The target is a putative carboxymuconolactone decarboxylase: MSIKKSAQNAHATLLEKTDPEALERINHFAFDEVQRDVDLPDRTKMLSTLAYLLGMQGIDEYKIMLPVALDNGVTPVEAKEVLYQSVDYLGLGRVFPFFKATNDVLLARGVELPLEGQATTTMEDRLEKGEETQIRLFGLQMKDFAKKGIINKWLVDNCFGDYYTRKGLSDNDREMITFCYLAAQGGCEPQLLSHAQANIKLGNDKDFLMKVIEQNVPFIGYPRSLNAVRIVNEADQKVNGKD

The starting design is a minibinder of 94 residues: GALEKLKQQVRDVYEEFKGSDDAADIKEAYDDYKVRAAKAKTLKELLDAIQAVISKYKKGMGKAGRKFLMAIVDVAHDAVKANGLLNSDDDNPP

This is the structural model for those sequences.
Amino acid sequence: MSIKKSAQNAHATLLEKTDPEALERINHFAFDEVQRDVDLPDRTKMLSTLAYLLGMQGIDEYKIMLPVALDNGVTPVEAKEVLYQSVDYLGLGRVFPFFKATNDVLLARGVELPLEGQATTTMEDRLEKGEETQIRLFGLQMKDFAKKGIINKWLVDNCFGDYYTRKGLSDNDREMITFCYLAAQGGCEPQLLSHAQANIKLGNDKDFLMKVIEQNVPFIGYPRSLNAVRIVNEADQKVNGKD
Amino acid sequence: GALEKLKQQVRDVYEEFKGSDDAADIKEAYDDYKVRAAKAKTLKELLDAIQAVISKYKKGMGKAGRKFLMAIVDVAHDAVKANGLLNSDDDNPP
Repeated sequence: MSIKKSAQNAHATLLEKTDPEALERINHFAFDEVQRDVDLPDRTKMLSTLAYLLGMQGIDEYKIMLPVALDNGVTPVEAKEVLYQSVDYLGLGRVFPFFKATNDVLLARGVELPLEGQATTTMEDRLEKGEETQIRLFGLQMKDFAKKGIINKWLVDNCFGDYYTRKGLSDNDREMITFCYLAAQGGCEPQLLSHAQANIKLGNDKDFLMKVIEQNVPFIGYPRSLNAVRIVNEADQKVNGKD
Repeated sequence: GALEKLKQQVRDVYEEFKGSDDAADIKEAYDDYKVRAAKAKTLKELLDAIQAVISKYKKGMGKAGRKFLMAIVDVAHDAVKANGLLNSDDDNPP
């Protein structure tokens, strides 16, 4: 079932009796107009929406949209990778309730848990492979970043070494969903700028990131969406602009 | 100058590693580097070429290949420091 049909039916089940007028406008904008006008693959749309809903702590909407994503090109492994990586950018306090929400949806759909492990690093090599990943994605100026302080070291080994190195999602997907967490969360514009630049360098260019923002306007609203637009424009100037 | 010094240093790293395990992957990365480096007219353009190769080839390399690429990172990073190209904005945590 398409994103439009599946999402509209799910929201209508909840709101058609109590809020028919609001439902009509929500369903038209979010699941007809946006889906028609945003030209991204369905899987990409759904990965980005799950990441946005984590970032803005939209757990009830996440429960509605996760089945839609699973029907539109997102696998259980990929959904779990979006969930897992979000811990680094949002913290366990915000993300922990989403573990049960995700597992409940997967179990209801007959998915056996646990899923196959996706780790490619060990406690012995996570720092080294985290540094390699950080340099690969953000530049050789990241060499020795872990030596600048303990939180810097943990960003290298716990974030990049433990999560970015996992199978299940590509570098392009992983940078896209981190952009999504940050755009939706708000208040982390320096990090949003850095990740927008990394996306552009990986080939997730300005036009792609604009479509990711547009896809998710219905979920985070206009102020944070327009802030993200401004940051993507700045990132594009820094990567592709004339100094 | 600094451009030719860095090109020589990258060539020296390749010569050190060319017979290692992962030799085919190392050669592929170095050949791609040479194509990109031939187009570089400034040190900054050469550093951009090096970064592009690191970004393209690092994931999926075996142990020797990763050591090769990190040796390239070391000589490039030294060139960045020696020529005053570090920027505080480039230190923003991702």

The site is mostly helical. The binder's third and fourth helices lie against a stretch of the target where nonpolar Ile135 and Leu140 sit among charged Lys129, Glu132, Arg136 and Lys143. The binder's tail, a loop, reaches toward the target's Phe138, Phe145, Phe160 and His195. All structures and binding effects here are computed rather than measured, and may be mistaken.

Can you help me work out what swapping the binder's glutamine 51 to tryptophan does to recognition of the target? Predicted recognition suffers badly. From the third helix, Gln51 hydrogen-bonds to the target's backbone at Ile135 and Leu140 and rests against Gly139. With tryptophan, the binder cannot be placed reliably. A bulky ring probably cannot stand in for an amide so close to the backbone, and glutamine stays.

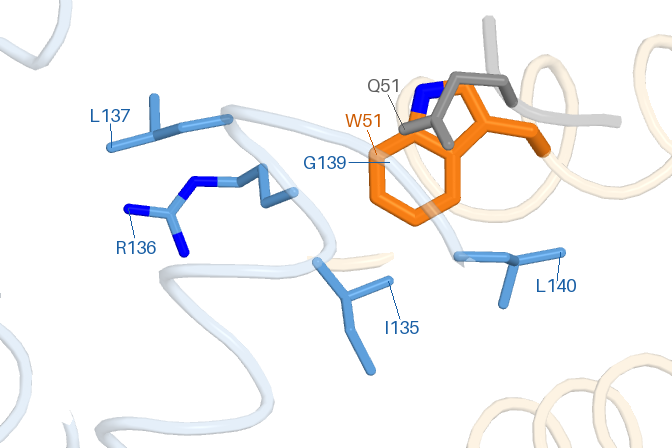
Glutamine 51 to tryptophan, with the old side chain gray, the new one orange, and target residues including Ile135, Gly139 and Leu140 blue. Each close-up shows one of several predicted models, with close polar atoms joined by dashes; only those that persist from model to model count as bonds in the text.

In which direction does arginine 66 to tyrosine push binding? Downward, in the prediction. Arg66, in the binder's fourth helix, forms a salt bridge with the target's Glu132, though it also lies near the like charge of Lys129. The tyrosine design has no dependable bound structure. Losing the bridge may cost more than easing the repulsion saves, so arginine remains.

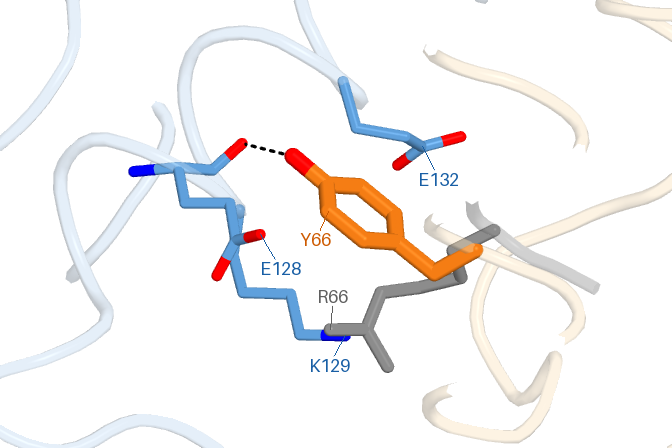
Arginine 66 to tyrosine, beside the target's Glu128, Lys129 and Glu132.

Would methionine 70 to tryptophan be a gain or a loss for binding? A predicted loss, and the swap is dropped. Met70, also in the fourth helix, lies against the target's Glu132 and Ile135. With tryptophan the binder's position becomes uncertain, perhaps because a flexible chain follows this surface better than a broad, rigid ring.

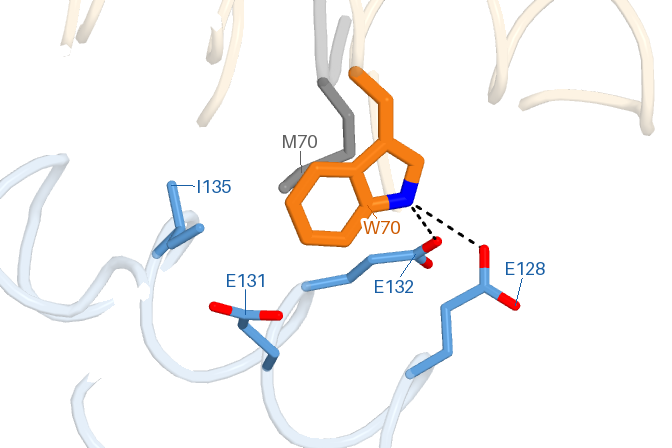
Methionine 70 to tryptophan, with the target's Glu131, Glu132 and Ile135.

What would you expect aspartate 91 to isoleucine to do to recognition? As modelled, it looks essentially the same. In the binder's tail, Asp91 makes a salt bridge with the target's Lys148, whereas isoleucine leans on the target's Gln141. Either the bridge is worth little or the new contact makes up for it. The starting sequence is still the best design so far.

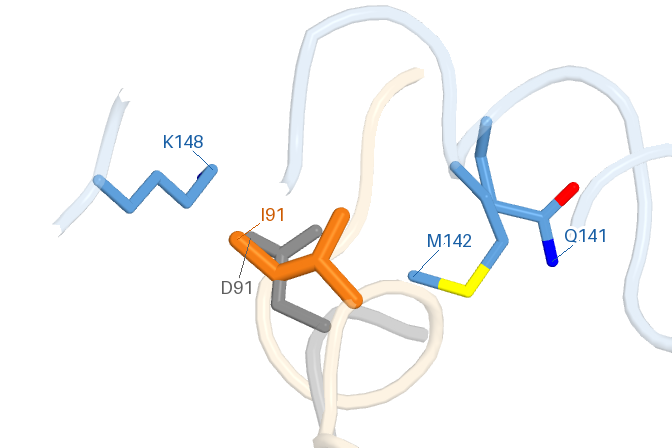
Aspartate 91 to isoleucine, with the target's Gln141, Met142 and Lys148.

Which way does glutamine 51 to asparagine move binding? Nowhere much: predicted binding stays put. The shorter amide keeps the hydrogen bond to the target's Leu140 backbone and touches Gly139 and Leu140. The bond to Ile135 goes, as does the one from the binder's Ser55 to the target's Arg136 backbone. An amide that still reaches Leu140 seems sufficient, but the swap is not carried forward.

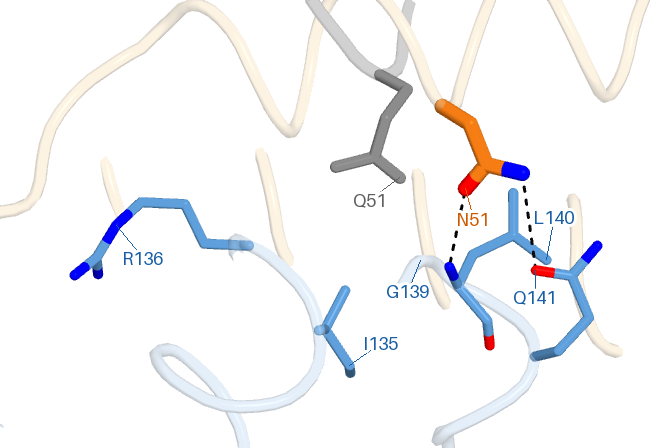
Glutamine 51 to asparagine, with the target's Ile135, Arg136, Gly139 and Leu140.

Is lysine 59 to glutamate a gain or a loss? A loss in computed binding. Lys59, in the third helix, rests against the target's similarly charged Arg136 while forming a salt bridge with the target's Asp171. Glutamate might seem a good partner for the arginine, yet no convincing complex emerges. The likely trouble is that attraction to Asp171 turns into repulsion. Lysine stays.

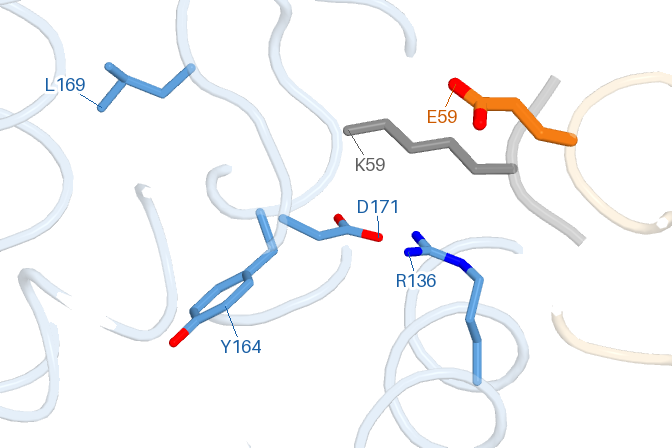
Lysine 59 to glutamate, with target residues including Arg136 and Asp171.

I wonder, how does glutamine 51 to serine affect recognition? It is predicted to suffer greatly, and the swap is set aside. Where glutamine bonds to the target's backbone at Ile135 and Leu140, serine leaves the binder without a trustworthy placement. Its hydroxyl can form hydrogen bonds, but the side chain is probably too short to span the gap.

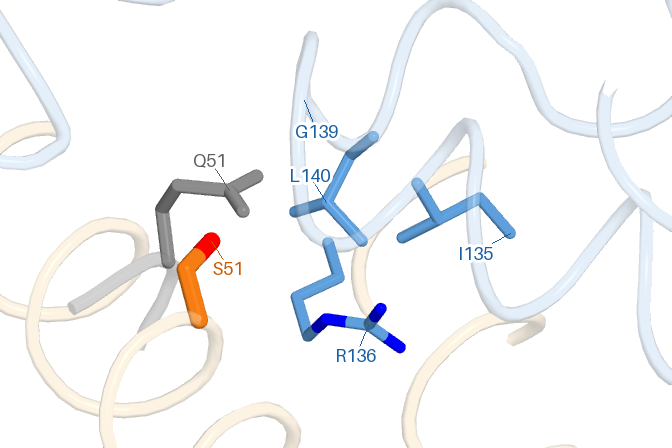
Glutamine 51 to serine, with the target's Ile135, Gly139 and Leu140.

In which direction does glutamine 51 to histidine send binding? Sharply downward, by prediction. The modelled complex is too uncertain to show whether anything replaces glutamine's bonds to the target's backbone. Since asparagine is tolerated while tryptophan, serine and histidine are not, this position appears to need the shape and bonding pattern of an amide. Glutamine is retained.

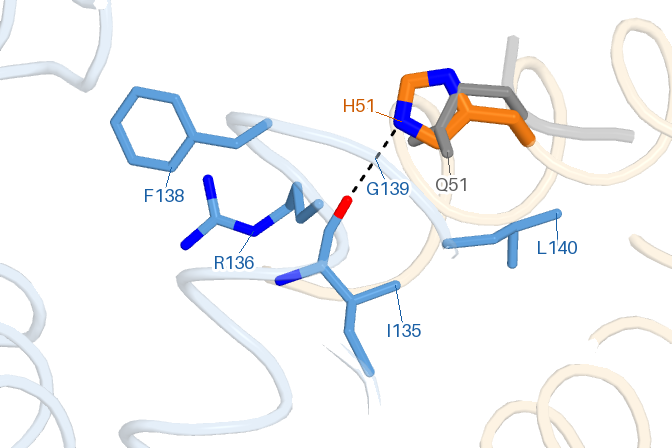
Glutamine 51 to histidine, with the target's Ile135, Phe138, Gly139 and Leu140.

Would binding gain or lose from proline 94 to tyrosine? Neither, as computed. At the tip of the tail, Pro94 nestles against the target's Gln134, Phe138, Met142 and Phe160, and its backbone hydrogen-bonds to His195. Tyrosine only grazes the target's Leu155 and Gln191, while contact with Phe145 passes from the binder's Pro93 to its Asn92. The contacts do not explain why so much change costs so little. Proline stays.

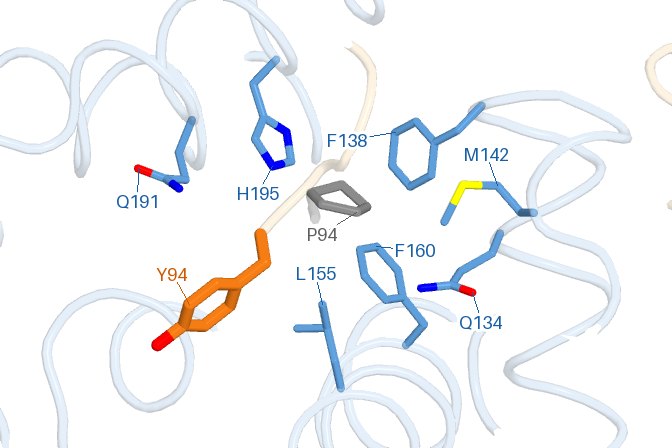
Proline 94 to tyrosine, with the target's Phe138, Leu155, Phe160, Gln191 and His195.

Can you tell me what lysine 58 to leucine does to recognition? Predicted recognition improves greatly. Both side chains, projecting from the third helix, lie against the target's Glu132 and Arg136, and the binder's Arg66 now also touches the target's Lys129. With the partners at position 58 unchanged, the explanation may be chemical: leucine can cover the hydrocarbon stems of these charged residues without bringing a positive charge near Arg136. This becomes the best design so far, and Leu58 is carried forward.

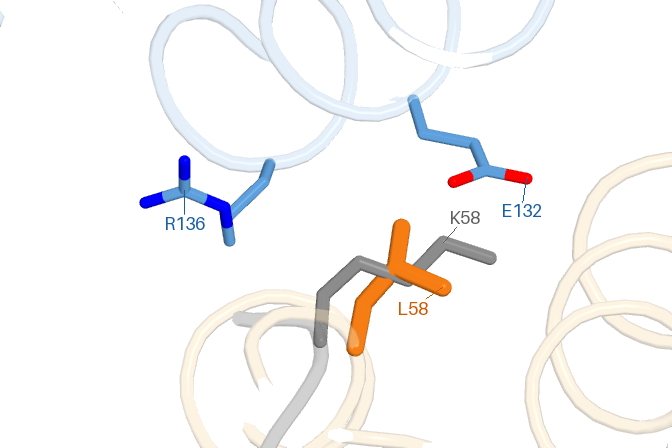
Lysine 58 to leucine, beside the target's Glu132 and Arg136.

Where does alanine 76 to threonine push binding? Nowhere; it is predicted to stay level with the Leu58 design. In the fourth helix, either residue touches the target's Leu140, so there seems to be room for a slightly larger side chain. The backbone of the binder's Pro94 gains a hydrogen bond to the target's Tyr89, with no evident benefit. Alanine remains.

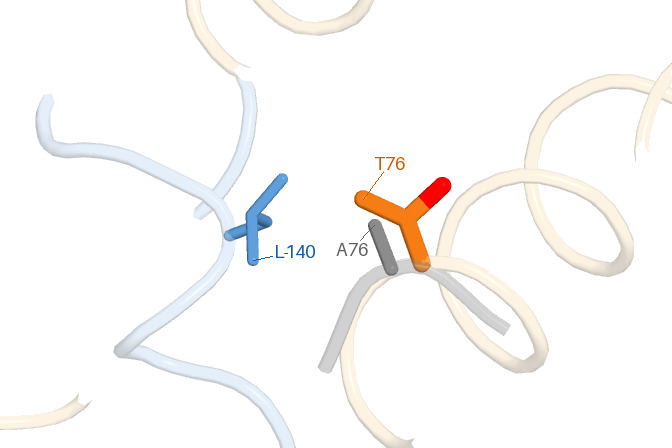
Alanine 76 to threonine, beside the target's Leu140.

Would valine 80 to methionine count as a gain or a loss? A gain in predicted binding. Val80, in the fourth helix, scarcely reaches the target's Leu140, whereas the longer methionine settles against both Leu140 and Gln141. The binder's Ile50 and Gln51 also close in on Leu140, and its Pro94 backbone bonds to the target's Tyr89. Fuller burial of the nonpolar Leu140 plausibly accounts for the gain. The best design so far now carries Leu58 and Met80.

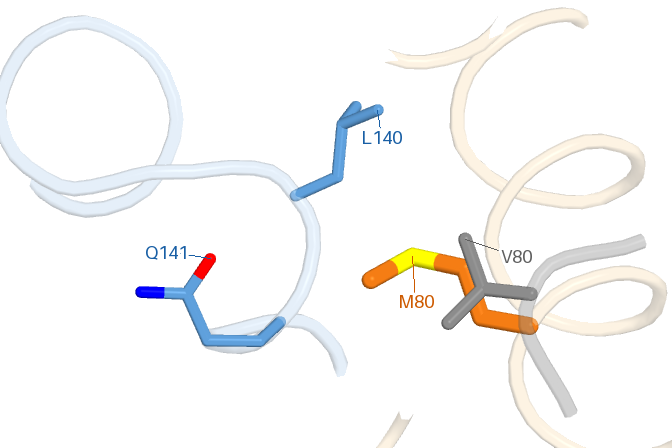
Valine 80 to methionine, beside the target's Leu140 and Gln141.

How do you suppose asparagine 92 to aspartate affects recognition? It looks much the same in the prediction. In the tail, Asn92 touches the target's Pro190 and hydrogen-bonds through its own backbone to Ser194. Aspartate keeps the Pro190 contact and loses the bond, which suggests that neither that bond nor the added charge matters much. The swap is not kept.

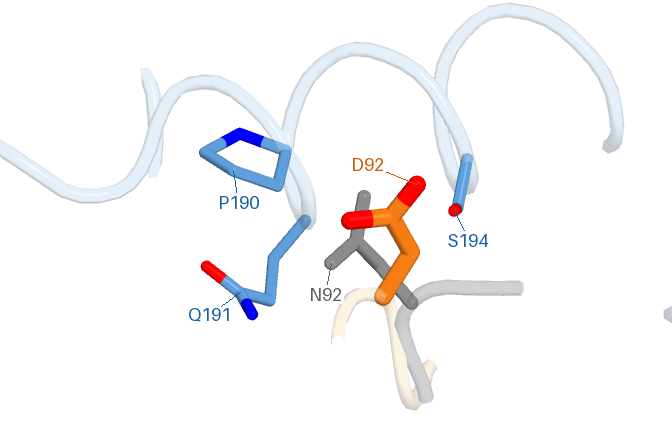
Asparagine 92 to aspartate, with the target's Pro190, Gln191 and Ser194.

In which direction does asparagine 92 to phenylalanine take binding? Modelled binding stays where it is. This time the backbone bond to the target's Ser194 survives and the contact with Pro190 goes, while the binder's Pro94 meets the target's Met142. Position 92 seems fairly indifferent to its side chain, and asparagine stays.

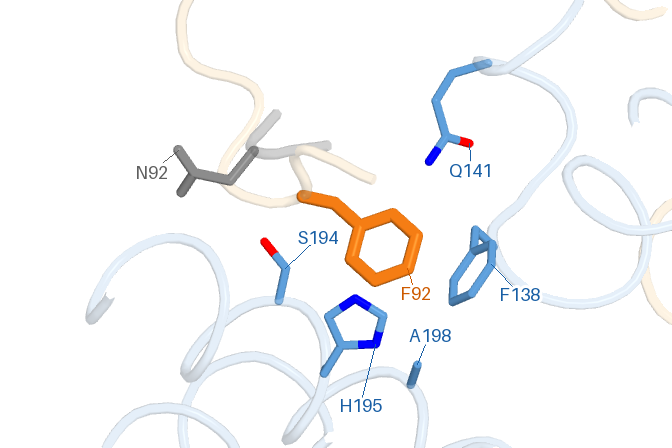
Asparagine 92 to phenylalanine, with the old binder laid onto the new pose and the target's Phe138, Ser194 and His195 drawn.

Does binding stand to gain or lose from alanine 76 to tryptophan? It is predicted to lose heavily. In the best design so far, Ala76 only brushes the target's Leu140, and with tryptophan there is no well-defined bound arrangement. A space that accepted threonine is probably too small for a double ring, particularly with the binder's Met80 now a turn away. Alanine is retained.

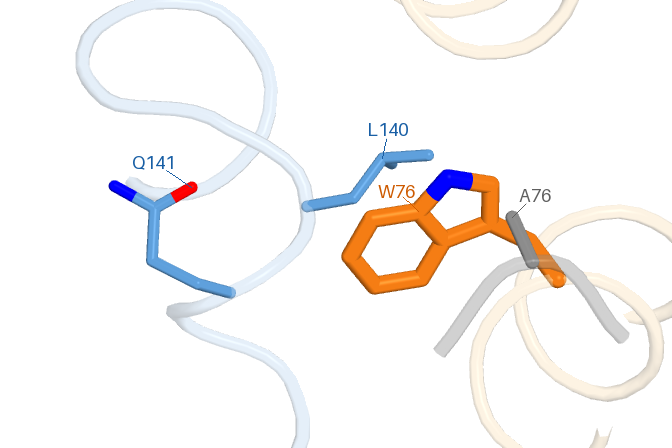
Alanine 76 to tryptophan, with the target's Leu140 and Gln141.

Could you help me judge the effect of isoleucine 54 to arginine on recognition? Predicted recognition suffers severely. Ile54, in the third helix, lightly touches the target's Ile135, Arg136 and Leu140. Arginine presses against Glu132 and Ile135 and bonds to the Glu132 backbone, while the binder's Leu47 and Met70 pick up contacts with the target's Leu140 and Lys143, respectively. But the binder's Gln51 loses its contact with Gly139 and its bond to Leu140, and Ser55 loses its bond to the target's Arg136. A long, charged side chain apparently disturbs its neighbours' fit more than its own contacts can repay, so isoleucine stays.

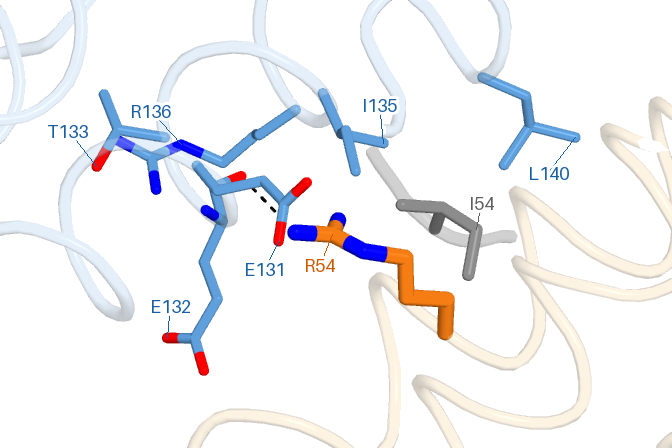
Isoleucine 54 to arginine, with the target's Glu132, Ile135, Arg136 and Leu140.

The best design overall combines lysine 58 to leucine with valine 80 to methionine. Its interface is modelled with confidence, and it is predicted to bind far better than the start: GALEKLKQQVRDVYEEFKGSDDAADIKEAYDDYKVRAAKAKTLKELLDAIQAVISKYLKGMGKAGRKFLMAIVDVAHDAMKANGLLNSDDDNPP

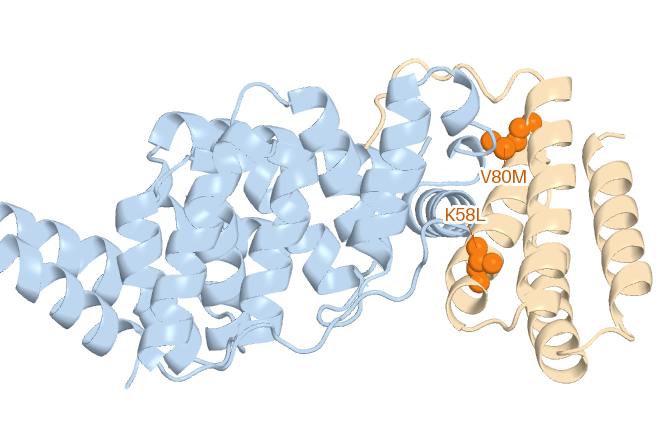
The whole final complex, with the target pale blue, the binder pale orange and the side chains that differ from the start as orange spheres.

What, then, does this target want from a binder? The predictions favor an interface carried by the third and fourth helices. They favor an amide at binder position 51, glutamine or asparagine, to bond with the target's backbone at Leu140. They prefer nonpolar leucine at 58, against the target's Glu132 and Arg136, and the reach of methionine at 80, over Leu140 and Gln141. They also favor keeping flexible methionine at 70, along with positive side chains at 59 and 66 to pair with the target's Asp171 and Glu132.

The predictions argue against tryptophan at binder positions 51, 70 and 76, serine or histidine at 51, arginine at 54, glutamate at 59 and tyrosine at 66. Position 76 appears best kept small, and 54 nonpolar, even though both touch the target only lightly. The tail is more forgiving: the swaps tried at 91, 92 and 94 rearrange its contacts while leaving predicted binding about the same.